Minibinder design against an Actinomycetes inner membrane protein

A tryptophan near the target's N-terminus stood out in a largely helical site that mixed aliphatic side chains with many arginines. The target was an Actinomycetes inner membrane protein, possibly just one domain of it, and the binder had 79 residues in three helices. All structures and binding outcomes here were computed, and none was measured.

Target: MLSPLYVRVHKWETVRRIALDENLLQARTHSSAVRRVREVLKRLSTLADDEIAVLPELTAKERAHLMWAAACRRYGLIAAFAEDVLRERFLTLAGTVSYEDYDFFYRSQSAWHDELINVTGPTYRKLRQNVFRMLKEAEFLSPAGLIEPALLSARITEFMNRHQPSDVRFFPTRTF

Starting design: MSSSSSFSSSSSSSSVEKIAAFLKALIRLFSYYFRRLDDIEDVSGAFSIFGDDDLSDEEEESRVFSRIEKIVEAEEEEE

In silico complex, binder last:
Amino acid sequence: MLSPLYVRVHKWETVRRIALDENLLQARTHSSAVRRVREVLKRLSTLADDEIAVLPELTAKERAHLMWAAACRRYGLIAAFAEDVLRERFLTLAGTVSYEDYDFFYRSQSAWHDELINVTGPTYRKLRQNVFRMLKEAEFLSPAGLIEPALLSARITEFMNRHQPSDVRFFPTRTF
Amino acid sequence: MSSSSSFSSSSSSSSVEKIAAFLKALIRLFSYYFRRLDDIEDVSGAFSIFGDDDLSDEEEESRVFSRIEKIVEAEEEEE
């Protein structure tokens, strides 16, 4: 007789397998495909049920905004960068955010977080590149690195304001 | 023909298929992020420094799957 836990675990393994099958060949390896599914699930874990439910209906910009918020909710380093560098420089009219701004921020954070010191050079550069790519895709940075105001839709704004403090703090916007 | 359909397995397998379809749609929507996430996976430990993550990956994933299941079931009831 199968326990309820065993049935549920088998069900999720089946779901995971089905989700992987169609697009595994675009990943170079099975392990890479598994990691991609895991990363999607990690991002979804920070979203409310109605945020998850609406994802297929959002525009590409709305999804980028929600995914940016998910990254900030999941990763404290990204949240701190979003609020203390991106938004702060936007509000003070500094005009740009560059790799130098990120590097200075990262060093200042490592003074209080020893684990940041051990990140290797190639790993660090990939992290930095991915952060800036997310900023550009959310349209927070022009191709030239100019900070552009975030134009949050009413739906995204509502989702952000459910948190206290509001997740609007992660966006380059003056809107309350 | 009628002998193979005698059991109501449809609710369980139908649920699995719908949850998987929903997840596949989300993975495709995030494909653009996945090209960059391959690099992030190499350093996920560094990104979790500020995160409070006492749950194993398995427990976290199980909770997300259960939530997706509830979402899919709620949408079916509205239809």

In each round a script mutated the template, meaning the best design so far. All mutations were on the binder.

Round 1. L26W+L29M changed two helix 1 leucines: L26 lay against target L44, L55 and P56, and L29 against target P56 and R63. With this variant, predicted affinity decreased relative to the template. No reliable complex emerged, so the new contacts were unknown. Tryptophan may have been too bulky for the site, though L29M could also have contributed.

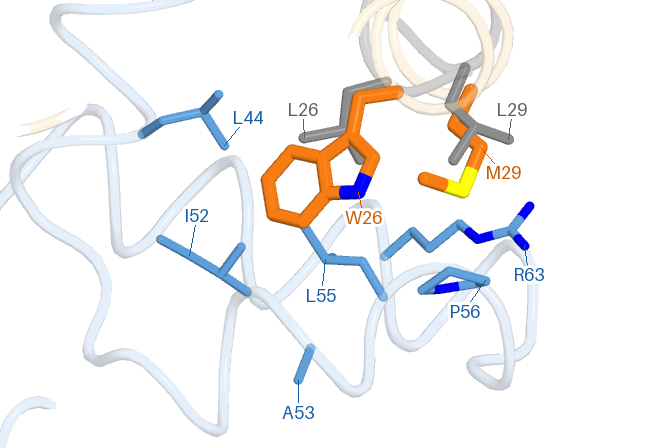
L26W+L29M near target L44, L55, P56 and R63, with old side chains gray, new ones orange and target residues blue. Each close-up shows one of several predicted models, with close polar atoms joined by dashes; the description keeps to bonds found in a majority of the models.

Round 2. F30H+E69M replaced F30, which touched target V40, L55 and M67, and helix 3 residue E69, which paired with target K11 and touched W12. The predicted interaction with the target suffered. The variant could not be placed with confidence. A polar ring among hydrophobic neighbours and the removal of a salt bridge were both plausible costs.

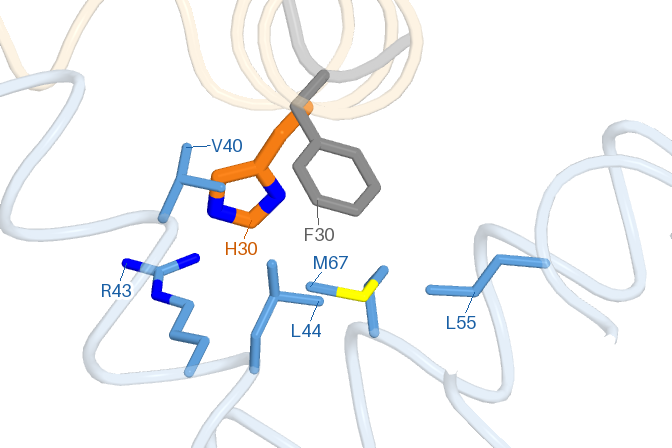
F30H with target V40, L44, L55 and M67.

Round 3. I40V+S48N altered helix 2, where I40 touched target N130 and S48 grazed target Y75. Engineered into the template, the pair roughly preserved predicted binding, and the template was kept. V40 still reached target N130, while N48 only brushed target K42, R74 and Y75. Apparently neither conservative change disturbed anything essential.

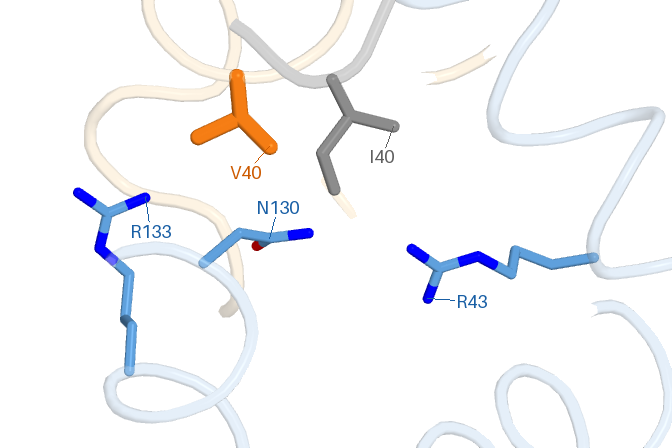
I40V with target R43, N130 and R133.

Round 4. F22I+K24I+F34W+F47Y changed four interface residues. F22 touched target I52 and P56; K24 touched target I18 and A19 and paired with E22; F34 met target R36, E39 and V40; and F47 sat among target Y75, I78 and L127. Predicted affinity fell below the template's. Without a dependable model of the complex, the loss could not be assigned to any one mutation.

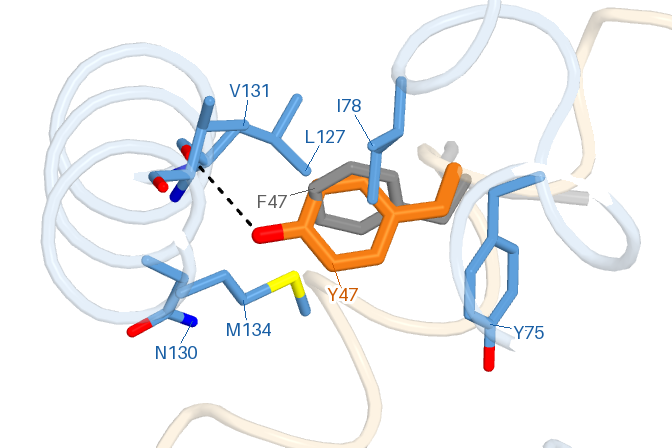
F47Y with target Y75, I78, L127 and M134.

Round 5. V43I+F47I modified helix 2, where V43 touched target T123 and L127, and F47 touched target Y75, I78 and L127. The predicted interaction was essentially unaffected, so the template stayed. I43 contacted target L127 and N130, and I47 kept target Y75 and L127 but lost I78. This patch seemed to accept aliphatic packing in place of a ring, although the two changes might have offset each other.

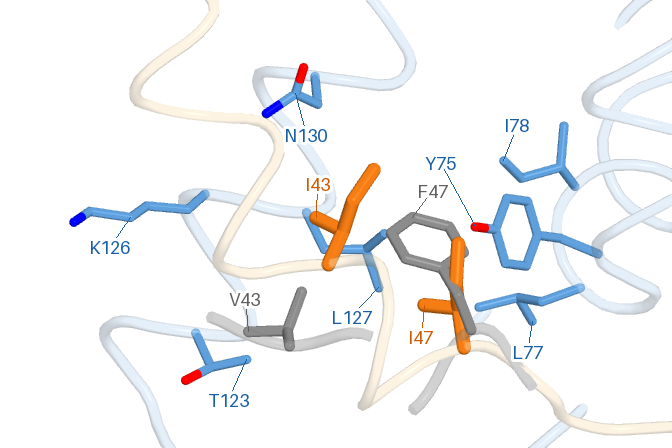
V43I+F47I with target Y75, I78, T123, L127 and N130.

Round 6. A20I+L29N+L37T+D57E replaced A20, which faced target V15 and I18, and L29, which faced target P56 and R63. L37 only skimmed target R43, as D57 did target R38 and K42. Together the mutations loosened predicted binding. The binder's placement became uncertain. Crowding at position 20 or lost hydrophobic contact at 29 could have been responsible.

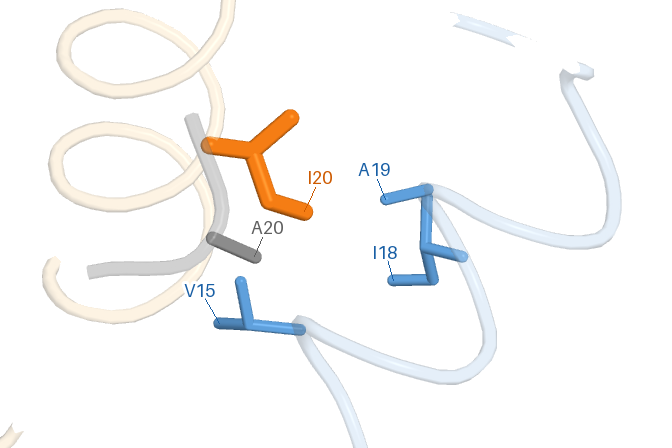
A20I with target V15, I18 and A19.

Round 7. L23Q+F34H changed L23, which rested on target A19, and loop residue F34, which met target R36, E39 and V40. Predicted affinity was lower than the template's. No trustworthy binding arrangement was found. Both mutations made nonpolar contact residues more polar, which may have weakened the packing.

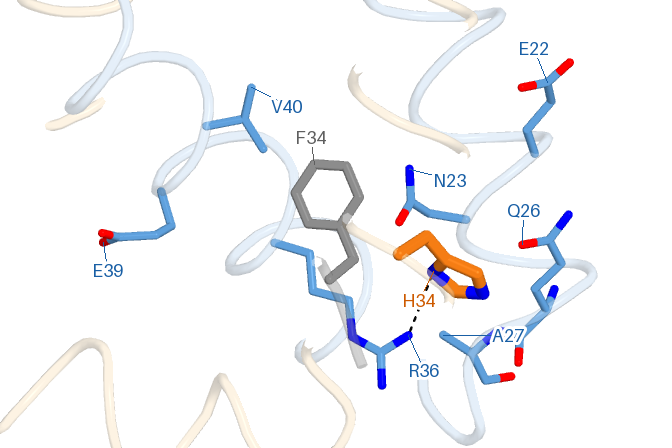
F34H with target E22, R36, E39 and V40.

Round 8. I27R+D39P replaced I27, which touched target V40, and D39, which formed a salt bridge with target K126. The modelled interaction suffered, and again the complex was too uncertain to read. Arginine put a charge against a hydrophobic surface, while proline removed an ion pair and could have distorted helix 2. Either might have explained the result.

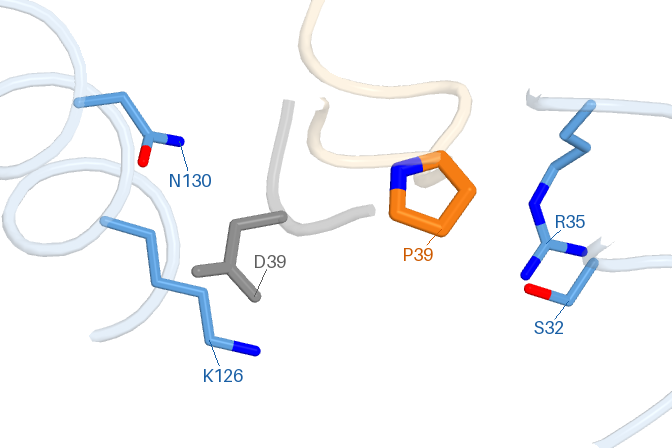
D39P, overlaid on the template's pose, with target S32, R35, K126 and N130.

Round 9. K24Q+R35P changed K24, which touched target I18 and A19 and paired with E22, and loop residue R35, which had no consistent target contact. The pair tightened predicted binding and became the template. Q24 hydrogen-bonded to the backbone of target I18 and lay against A19 and E22, while P35 touched target E137. Binder F30 also reached target R43. Proline may have stiffened the loop, and shedding positive charge probably suited this arginine-rich site, but neither mutation was tested alone.

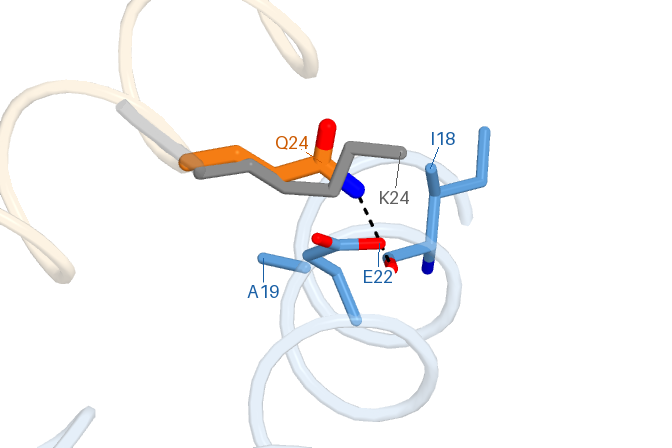
K24Q with target I18, A19 and E22.

Round 10. L37E+D53R replaced L37, by then touching target E39, and loop residue D53, which paired with target R74. Predicted affinity about matched the template's, and the variant was not carried forward. E37 barely reached target R28, and R53 found no stable partner. The lost salt bridge was apparently dispensable, or was offset as binder Y33 and F34 shifted their contacts.

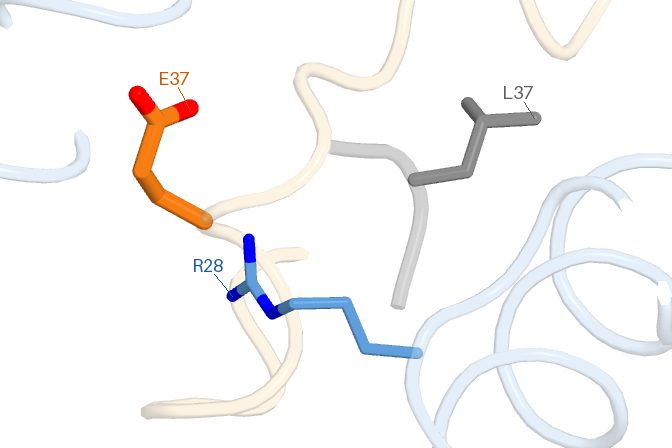
L37E with target R28, the earlier binder overlaid on the new pose.

Round 11. F30Y+D39S changed F30, now nestled among target V40, R43, L44 and M67, and D39, which touched target K126. The predicted interaction suffered. Y30 lost target L44 but kept the rest, and S39 retained target K126 and added a hydrogen bond to N130. The tyrosine hydroxyl may have fitted poorly in a mostly nonpolar pocket, though losing an acid near target K126 could also have mattered.

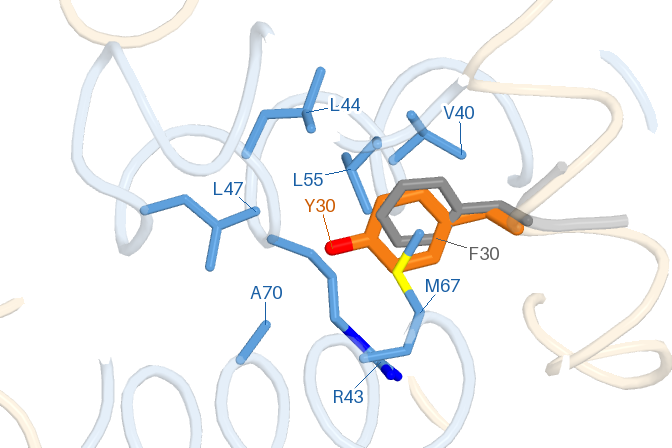
F30Y with target V40, R43, L44 and M67.

Round 12. D38E+E60R altered D38, which hydrogen-bonded to target S32 and paired with target R35, and E60, which hydrogen-bonded to target S45 and paired with R74. The mutations tightened predicted binding, giving a new template. E38 kept the bond to target S32, added a backbone hydrogen bond with target R35 and formed a salt bridge with target R36. R60 still touched target S45 but brought a like charge near R74. Glutamate's longer reach was the likelier benefit, since the contacts of R60 offered no explanation, but the two were not separated.

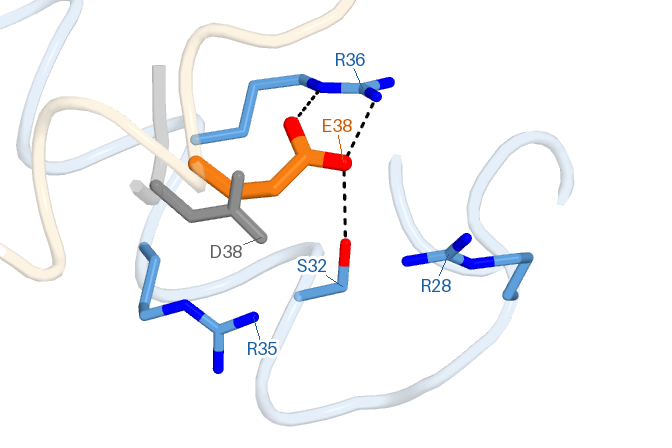
D38E with target S32, R35 and R36.

Round 13. R28N+F30V+E41V+S44Y replaced R28, which paired with target E22, and F30, in its pocket of target V40, R43, L44 and M67. E41 touched target R35, R38 and E39 and paired with K42, while S44 hydrogen-bonded to target K42 and touched Y75. Predicted affinity dropped far below the template's. N28 had no lasting contact, V30 reached only target V40 and M67, V41 only target R35, and Y44 only target Y75. An underfilled pocket and the lost polar links to target E22 and K42 probably compounded each other.

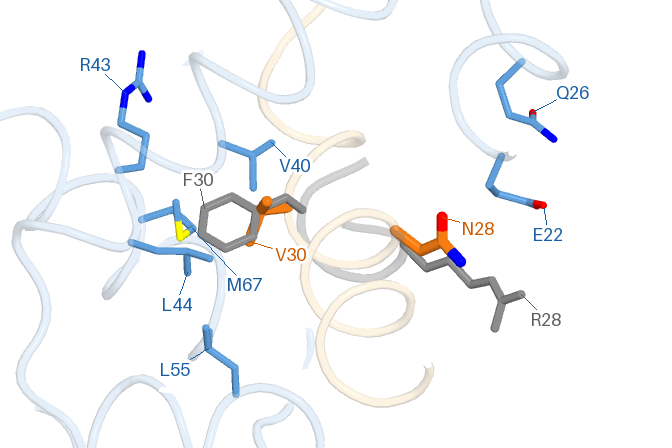
R28N+F30V with target E22, V40, R43, L44 and M67.

Round 14. Y33Q+R36A+F50L+R63I changed Y33, which touched target A60 and R63; R36, which lay against the like-charged target R133; F50, which touched target G76, L77 and H113; and R63, which lacked a regular partner. The predicted interaction benefited, and this variant became the template. Q33 contacted target A64 and M67 and hydrogen-bonded to the backbone of E137. A36 still touched target R133, L50 kept the old contacts and added target Q109, and I63 grazed target S45. Relief of charge repulsion and the new hydrogen bond were plausible contributors, though neither was isolated.

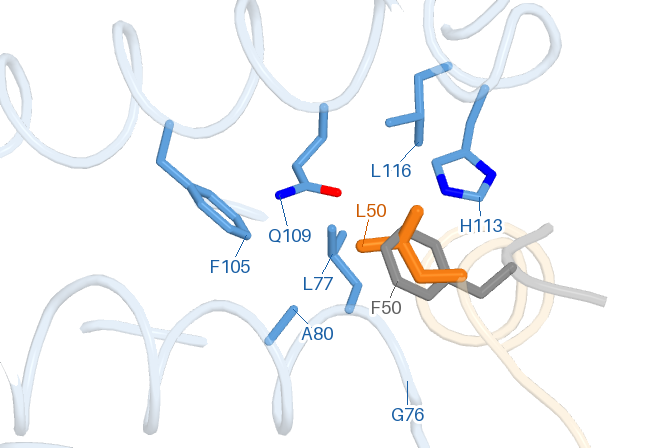
F50L with target G76, L77, Q109 and H113.

Round 15. L26F+F30W enlarged L26, which touched target L44, L55 and P56, and F30, which touched target V40, R43, L44 and M67. The pair loosened predicted binding sharply. F26 traded target P56 for V40, while W30 kept the same neighbours. Contacts alone did not explain so large a drop, but two bigger rings a helical turn apart may have overfilled their shared surface.

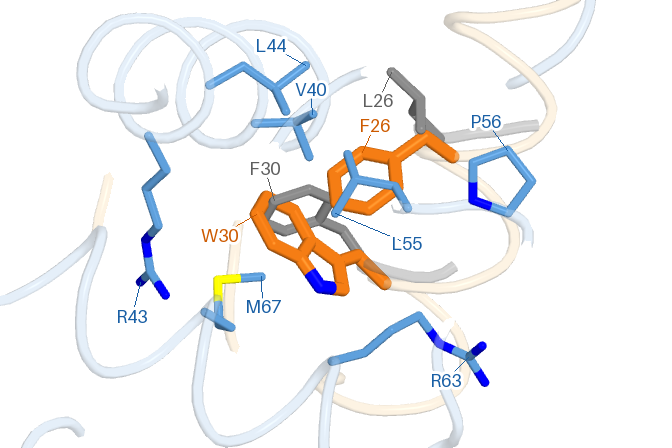
L26F+F30W with target V40, L44, L55, P56 and M67.

Round 16. L26F+I27V changed L26, again lying against target L44, L55 and P56, and I27, which touched target V37 and V40. Predicted affinity decreased relative to the template. F26 kept its neighbours and added target I52, V27 kept its own, and binder F22 lost target P56. As with the other aromatic substitutions at 26, excess bulk was a possible cause, although the smaller valine might also have packed less well.

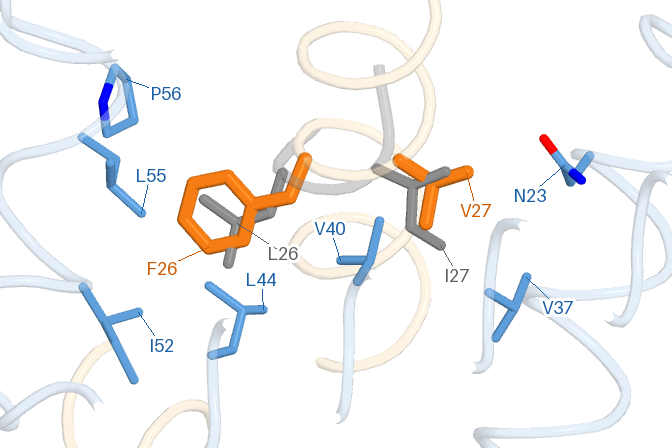
L26F+I27V with target V37, V40, L44, I52, L55 and P56.

The best design overall came from round 14 and carried K24Q+Y33Q+R35P+R36A+D38E+F50L+E60R+R63I. Its interface was modelled with confidence, and its predicted binding was far better than the starting design's.

Final design: MSSSSSFSSSSSSSSVEKIAAFLQALIRLFSYQFPALEDIEDVSGAFSILGDDDLSDEERESIVFSRIEKIVEAEEEEE

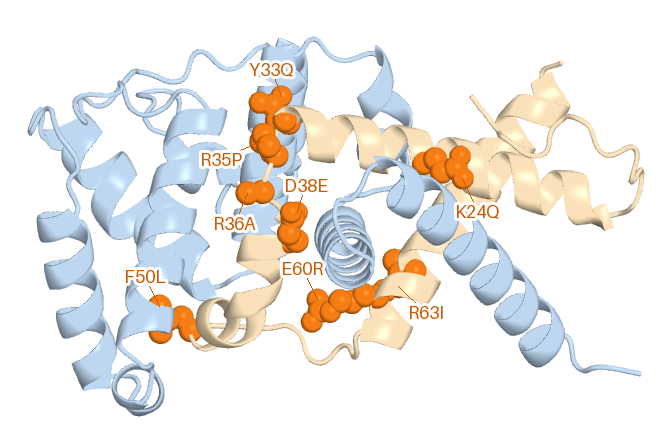
The whole final complex, with the target pale blue, the binder pale orange and side chains that differ from the start as orange spheres.

The predictions favored a closely fitted hydrophobic face on binder helix 1, with L23, L26, I27, L29 and F30 covering target A19, V40, L44, L55, P56 and M67. Leucine at 26 and phenylalanine at 30 looked the right size: every variant that replaced either fared worse, though always alongside other mutations. On helix 2, binder positions 43 and 47 suited nonpolar side chains near target L127, with some freedom of shape, and the following loop accepted leucine at 50. Binder V64, F65 and I71 on helix 3 supplied further packing but were never varied.

Around these patches, the predictions favored acids facing the target's basic residues, such as binder E38 at target R36, E41 at target K42 and E69 at target K11. They also favored designs with glutamines at binder 24 and 33 bonding to the target backbone, and with proline and alanine replacing the loop arginines at 35 and 36. Charge matching was not absolute, since binder R60 was accommodated beside target R74. The changes to avoid, on these predictions, were larger rings at 26 or 30, a smaller side chain at 30, and polar or charged groups on the hydrophobic face of helix 1.